# A nanobody against a Chloracidobacterium anti-sigma regulatory factor

The starting design was a 113-residue nanobody set against a strand and a neighboring helix of its target, an anti-sigma regulatory factor (Ser/Thr protein kinase) from Chloracidobacterium. Every structure and binding outcome described here was computed, not measured.

Target sequence: MSANVPKRIELEIPIAHDNELEAARVAEQLATEIHLGPDCLAEIKMALVEGILNAFEHSGSTIPKVRVEFAVHDEELEVVVQDFGQGFDPSERPSLRPLQRRGYGRMLMESLMDDVKYFTSPQGTRLVMKKRLPKCA

Starting design: QVQLQESGGGLVQPGGSLRLSCAASGTIVKDSVMGWYRQAPGKERELVASILFSGSTSYAESVEGRFTISRDNVKNTLYLQMNSLKPEDTAMYYCRDQLSDSWGQGTQVTVSS

A model of the two together, with the target as the first chain:
């Protein structure tokens, strides 16, 4: 695997039933090109879908879409899910608040990906997930 | 080898219309993530419109309601219908196959009164 492109795929996904599955299909096509094993692909798809569904819930009515970006580096897949809904002021956050989809949202993503970070503001939330590719042979 | 060839650009007055085409070979447009990008002088290239596997479409806010992306899977061709053109739409327009990271050569659109 020799493609070192910081940003590879940019999806604009309208908020609608089952549209998160479009991103999962992109992950499948990308996995074919970079030869991911089936277990690793399943983990990436599960984390991706959870992240997008959370973004659908947080988008609000002003911008009814989410942006999903994939970047493939020599040893790492980076997936970014960006919503444009109401954020919160990070300086006023008293404690971790788990994202609740199916009862285990953020913790599920953290168990499936090697790194999960949130960047939130009044203009929306940017979720960055990373998976190390050598583990995915 | 993926090859993308844009056509259909030109000079048009404000309020006019143009239809861009992107003929593809070495890739199948319905099996990839296809999009139109544009780059105005001195600005970064931006995603203007994209079409997902199901045919679901998305647009930049500045073109929503005026531009329509579509594809013809028999001709293996991507289209961008541009209506109600404004001077701010002036740019080089590029077709891109995101999975192969392939770009066309671009076609110039100039909107001038």
């Amino acid at each position: 695997m020799s493609a070192n492109v910081p940003k590879r795929i940019e999806l604009e996904i309208p908020i609608a039933h089952d549209n998160e599955l479009e991103a999962a299909r992109v992950a499948e096509q990308l996995a074919t090109e970079i030869h991911l094993g089936p277990d690793c692909l399943a983990e990436i798809k599960m984390a991706l879908v959870e992240g997008i569904l959370n973004a659908f819930e947080h988008s609000g009515s002003t911008i009814p879409k989410v942006r999903v970006e994939f970047a493939v580096h020599d040893e790492e897949l980076e997936v970014v899910v960006q919503d444009f809904g109401q954020g919160f002021d990070p300086s006023e956050r008293p404690s971790l608040r788990p994202l609740q989809r199916r009862g285990y949202g953020r913790m599920l993503m953290e168990s499936l990906m090697d790194d999960v970070k949130y960047f939130t503001s009044p203009q929306g939330t940017r979720l960055v997930m990373k998976k190390r590719l050598p583990k995915c042979a | 080898q993926v090859q993308l060839q844009e056509s259909g650009g030109g000079l048009v007055q404000p309020g006019g219309s143009l239809r861009l085409s992107c003929a593809a070979s070495g890739t199948i447009v319905k099996d990839s993530v296809m999009g139109w990008y544009r780059q105005a002088p001195g600005k970064e290239r931006e995603l203007v419109a994209s079409i997902l596997f199901s045919g679901s479409t998305s647009y930049a806010e500045s073109v929503e309601g005026r531009f329509t992306i579509s594809r013809d899977n028999v001709k293996n061709t991507l289209y961008l219908q541009m209506n109600s053109l404004k001077p701010e739409d002036t740019a080089m327009y590029y077709c891109r196959d995101q999975l192969s990271d392939s770009w066309g050569q671009g076609t110039q659109v100039t909107v001038s009164s």

Numbering runs sequentially along each chain, with no antibody scheme. Along the target's strand, the binder's CDR3 residues R96, Q98 and L99 hydrogen bonded to R8 and E10. The binder's V33, Y37 and L47 met target L11, E10 and E12, respectively. CDR2 reached the helix, where binder L52, F53 and S54 gathered around target E22. Each new design was built on the current lead, initially this one, and compared with it.

## The CDR loops across strand and helix

The first design carried Y59->S/L99->Y. Binder Y59 had hydrogen bonded through its backbone to target K65, while L99 did the same to target R8 and leaned on Q29. The pair seemed to hurt predicted binding and was dropped.

S59 kept the K65 bond. Y99 touched target I9 and hydrogen bonded to Q29, but the bonds to R8 from both position 99 and binder R96 disappeared. The larger ring may have eased CDR3 away from the strand, though neither change was tested alone.

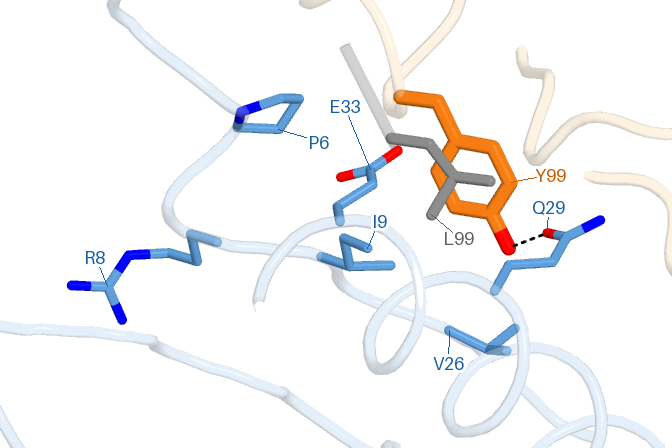
L99->Y near target R8, I9, Q29 and E33, with the old side chain gray, the new one orange and target residues blue. Dashes in these pictures mark polar contacts in a single prediction; only those that persist from model to model count as bonds in the text.

Next came D31->E/S50->A. Binder D31 had only grazed target R25 and Q29, and S50 had grazed E12. Against the current lead, this was predicted to be a much poorer binder.

It could not be placed reliably on the target. One change lengthened an acid and the other removed a hydroxyl, but such faint original contacts did not explain so large a drop.

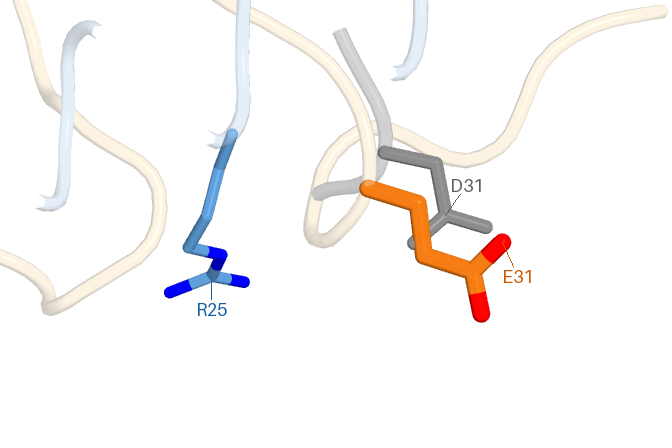
D31->E beside target R25.

S50->N/L99->V revisited the serine near target E12 and the leucine that met R8 and Q29. The computed effect on binding was favorable, and this design became the current lead.

N50 lay against target E12 and hydrogen bonded to its backbone. V99 touched Q29 and E33, with its backbone bond now going to K7. Binder D31 also gained a backbone bond to target Q29, and S58 gained contact with P14. An amide reaching the strand and a shorter side chain beside the helix plausibly improved the fit, but the credit belonged to the pair.

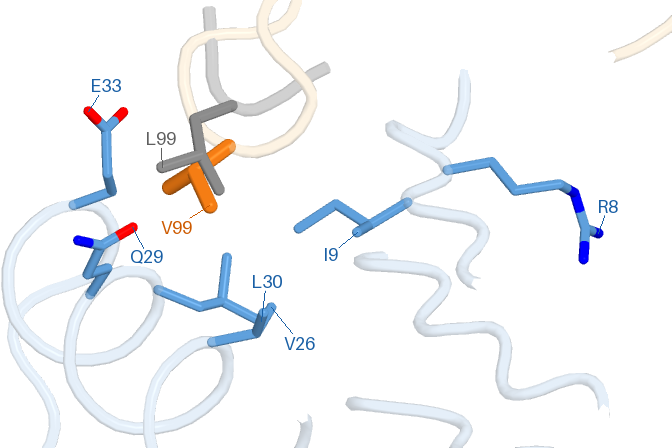
L99->V among target I9, V26, Q29, L30 and E33.

In S58->N/V99->I, the serine had rested on target E12 and P14, and the valine on Q29 and E33. The changes appeared to hurt predicted binding badly, so the current lead stayed.

No dependable arrangement of the complex emerged. Both side chains grew, which suggested limited room at one site or the other.

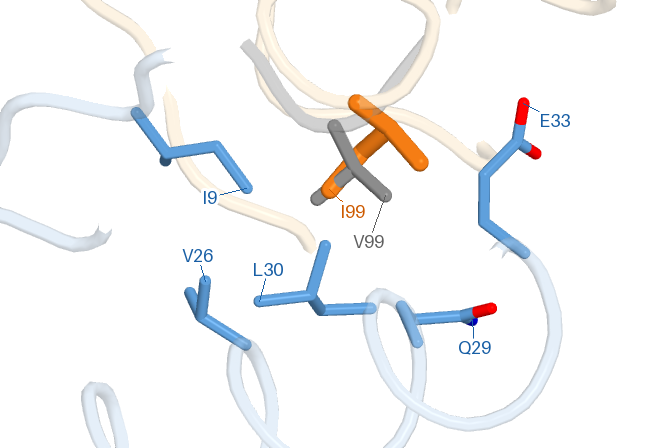
V99->I near target I9, Q29, L30 and E33.

## Along the target's strand

N50->F replaced the asparagine that hydrogen bonded to the backbone of target E12. Compared with the current lead, the result was expected to bind far more weakly.

Its position on the target was uncertain, but the lone change made the site responsible clear. Phenylalanine has no side-chain donor or acceptor, and its ring was probably too bulky to sit against this stretch of strand.

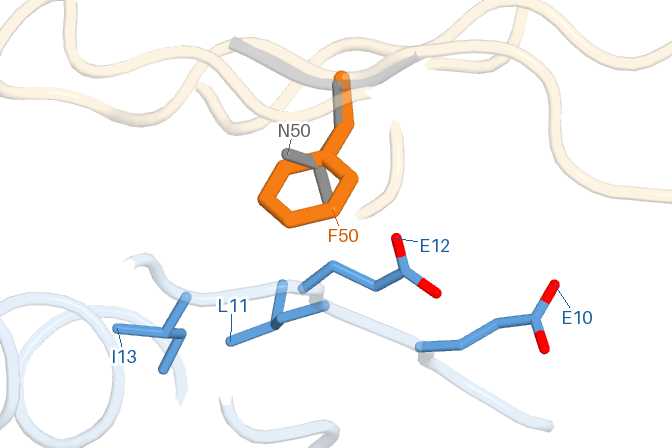
N50->F, overlaid on the earlier design's pose, beside target E10, L11, E12 and I13.

R96->W exchanged the arginine that hydrogen bonded to the backbone of target R8. The modelled effect on binding was strongly unfavorable.

This design also lacked a trustworthy pose. Arginine offers hydrogen-bond donors at the end of a flexible chain, and a rigid indole probably could not reach the same backbone partner.

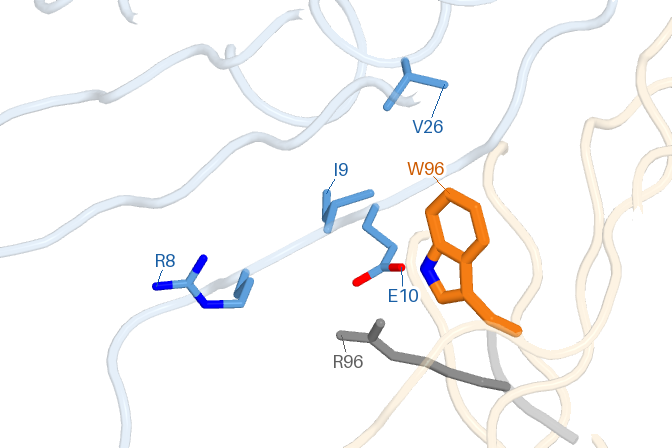
R96->W near target R8, I9, E10 and V26.

Y59->F/Q98->R altered the residue whose backbone bonded to target K65, along with the glutamine that lay on E10 and bonded to its backbone. Together they seemed to do great harm to predicted binding.

An arginine near a glutamate can look attractive, yet no convincing complex formed in the model. Glutamine's amide may have suited the backbone better than a longer, charged group, although the lost tyrosine hydroxyl could also have mattered.

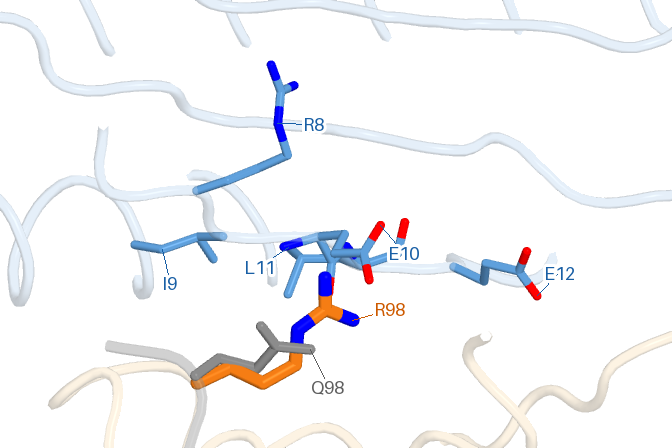
Q98->R, overlaid on the earlier design's pose, along target R8 through E12.

## CDR2 between strand and helix

The next design was N50->D/L52->S. Binder N50 had bonded to the backbone of target E12, and L52 had nestled against I13 and E22. Set against the current lead, it was predicted to be a far poorer binder.

Its placement was unresolved. Aspartate lacks asparagine's donor and would bring negative charge near target E10 and E12, while serine would remove much of leucine's nonpolar surface. Either could have accounted for the loss.

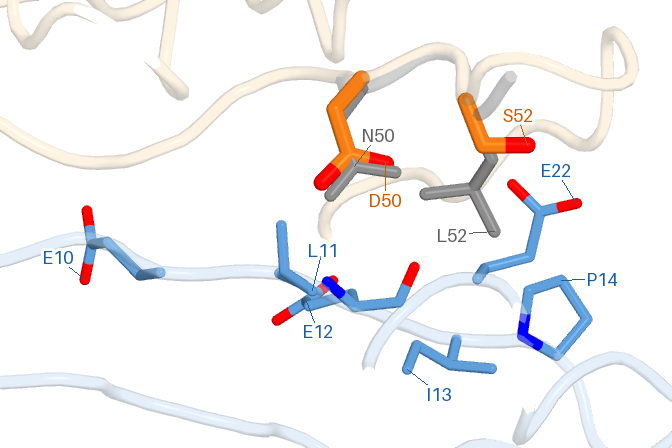
L52->S/N50->D, overlaid on the earlier design's pose, near target E10, E12, I13 and E22.

S54->R/S58->L changed two binder serines. S54 had bonded to target E22 through both backbone and side chain, and S58 had touched E12 and P14. The computed effect on binding was again heavily unfavorable.

There was no reliable pose to inspect. Both replacements were much larger than serine, so crowding was a reasonable guess, even with arginine's charge complementing target E22.

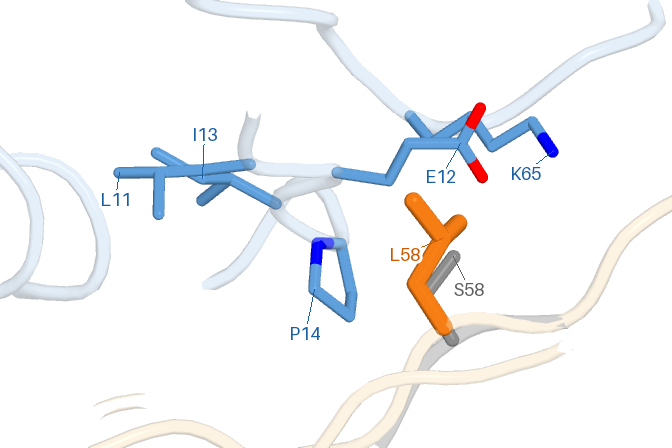
S58->L, overlaid on the earlier design's pose, near target E12, I13, P14 and K65.

## The CDR3 edge

D101->F replaced an aspartate that had only brushed target K7. It appeared to help predicted binding and was carried forward in the current lead.

F101 lay against target K7, R8, I9 and L30, and binder Q98 gained contact with I9. The ring probably covered a nonpolar patch formed by I9, L30 and the hydrocarbon portions of the basic residues, which an aspartate was poorly suited to use. Because this change came alone, the gain could be assigned to it.

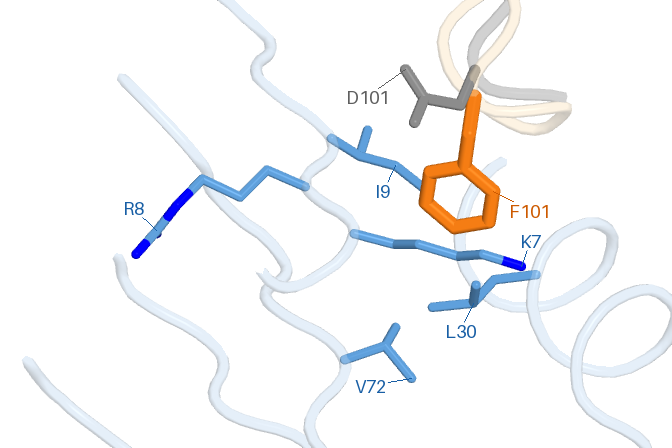
D101->F among target K7, R8, I9, L30 and V72.

## Around the target's P14 and E22

S56->Y/T57->W involved two peripheral binder residues. Both had skimmed target P14, and S56 had also skimmed N19. Relative to the current lead, the design was expected to be a much weaker binder.

Y56 found no lasting partner, and W57 still only skimmed P14, although binder F101 gained contact with target E33. These rings had no evident patch to cover, but the contacts did not explain the size of the decline.

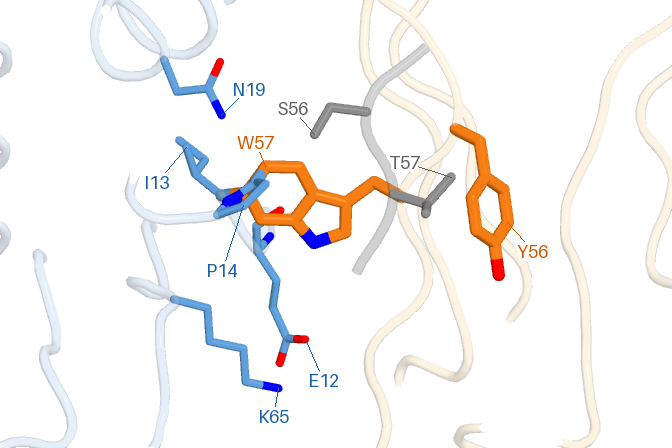
S56->Y/T57->W near target E12, P14, N19 and K65.

D31->F/S54->A followed. In the current lead, binder D31 formed a salt bridge with target R25 and a backbone bond to Q29, while S54 held E22 through backbone and hydroxyl. The modelled effect on binding was sharply unfavorable.

F31 retained only a faint touch on Q29, and A54 kept only the backbone bond to E22. Binder S56 gained contact with target P14, which apparently could not make up for the polar interactions lost along the helix.

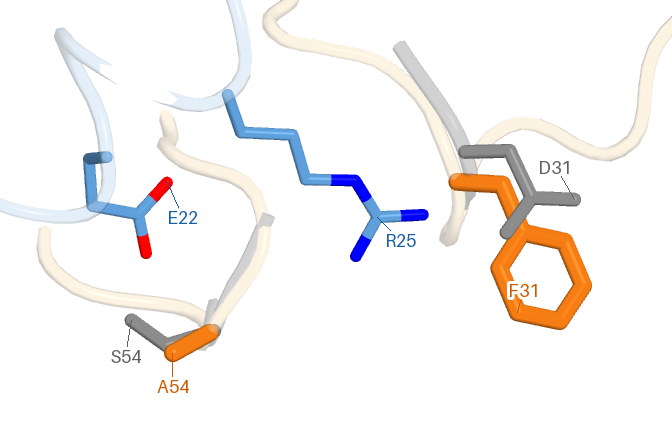
D31->F/S54->A beside target E22 and R25.

S58->V changed a serine that by now hydrogen bonded to target E12 as well as touching E12 and P14. This substitution seemed to hurt predicted binding severely.

V58 touched E12, I13 and P14 but made no hydrogen bond. Binder Y37 also lost its close packing against target E10, as did N50 against E12. The site appeared to need a very small polar side chain, consistent with the earlier paired designs containing asparagine or leucine here.

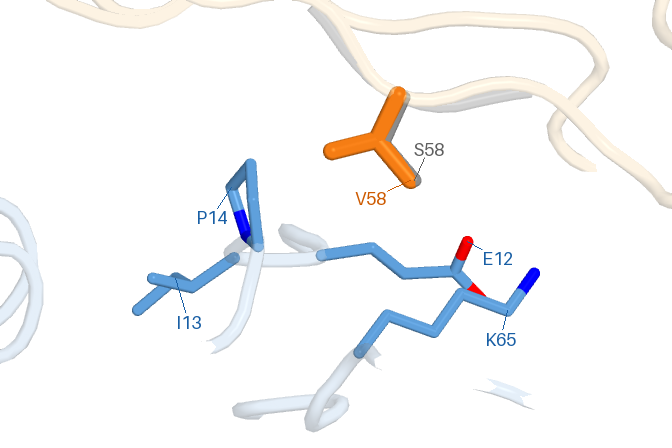
S58->V near target E12, I13, P14 and K65.

## The strand and its flanks

L52->I/Q98->N altered the leucine against target I13 and E22, and the glutamine that lay on I9 and E10 and bonded to the E10 backbone. Against the current lead, it was predicted to be a far poorer binder.

Conservative as both changes looked, the complex could not be modelled with confidence. Isoleucine branches closer to the backbone and asparagine has a shorter reach, so shape or length may have mattered even with the chemistry preserved.

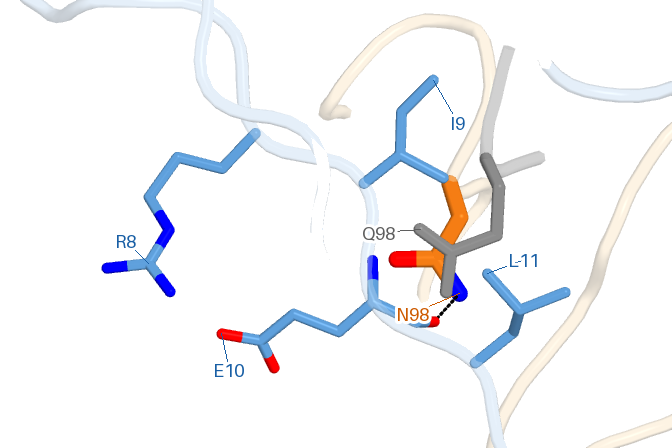
Q98->N along target R8, I9, E10 and L11.

S54->N/Y59->E changed the serine bonded to target E22 and the tyrosine whose backbone bonded to K65. The computed effect on binding was favorable, and the pair entered the current lead.

N54 kept side-chain and backbone bonds to E22, settled against it and added a hydrogen bond to N19. E59 preserved the backbone bond to K65. Binder L47 gained contact with target E10, and S56 with P14. A compact amide plausibly bridged the helix residues in a way serine, alanine and arginine could not. Glutamate near a lysine might also have helped, though no salt bridge appeared and the changes were never separated.

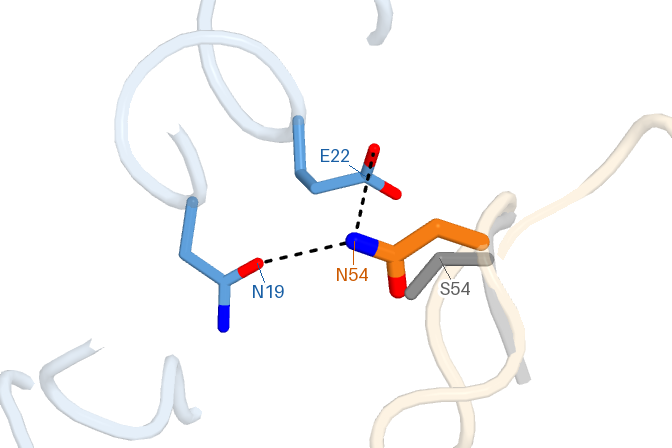
S54->N beside target N19 and E22.

## What the target wants from a binder

That design was the best overall. It carried S50->N/S54->N/Y59->E/L99->V/D101->F, had a confidently modelled interface and was predicted to bind far better than the start.

Final design: QVQLQESGGGLVQPGGSLRLSCAASGTIVKDSVMGWYRQAPGKERELVANILFNGSTSEAESVEGRFTISRDNVKNTLYLQMNSLKPEDTAMYYCRDQVSFSWGQGTQVTVSS

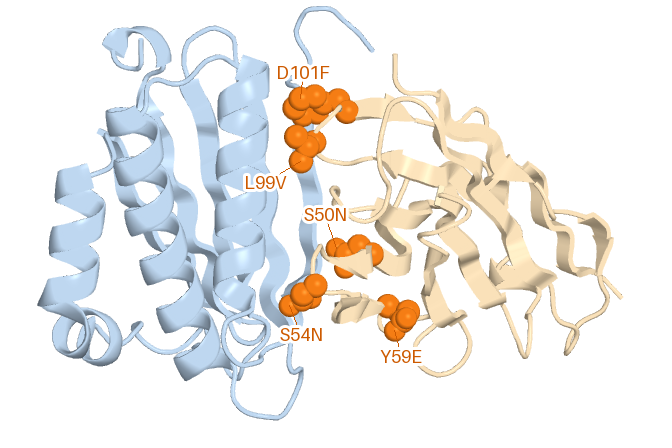
The whole final complex, with the target pale blue, the binder pale orange and side chains that differ from the start shown as orange spheres.

Along the target's strand, the predictions favored side chains able to hydrogen bond to its backbone: binder R96 to R8, Q98 to E10 and N50 to E12. They also favored a small hydroxyl at binder position 58, beside target E12 and P14. Binder V33, Y37 and L47 supported this face throughout and were never varied.

On the helix, the favored design offered D31 to target R25, N54 to N19 and E22, and L52 to the space between I13 and E22. Its F53, also never varied, lay across the helix. A compact valine at binder position 99 met target Q29, and phenylalanine at 101 covered the patch around I9 and L30. Position 59 held target K65 through its backbone, leaving its side-chain preference less certain.

The predictions argued most directly against aromatic rings at binder positions 50 and 96 and valine at 58. Paired changes cautioned against enlarging 56 and 57, stripping the polar groups from 31 and 54, or altering the shape of 52 and 98. Overall, they favored added nonpolar bulk where the target offered a patch to cover, and polar groups of well-matched length along its backbone and acidic residues.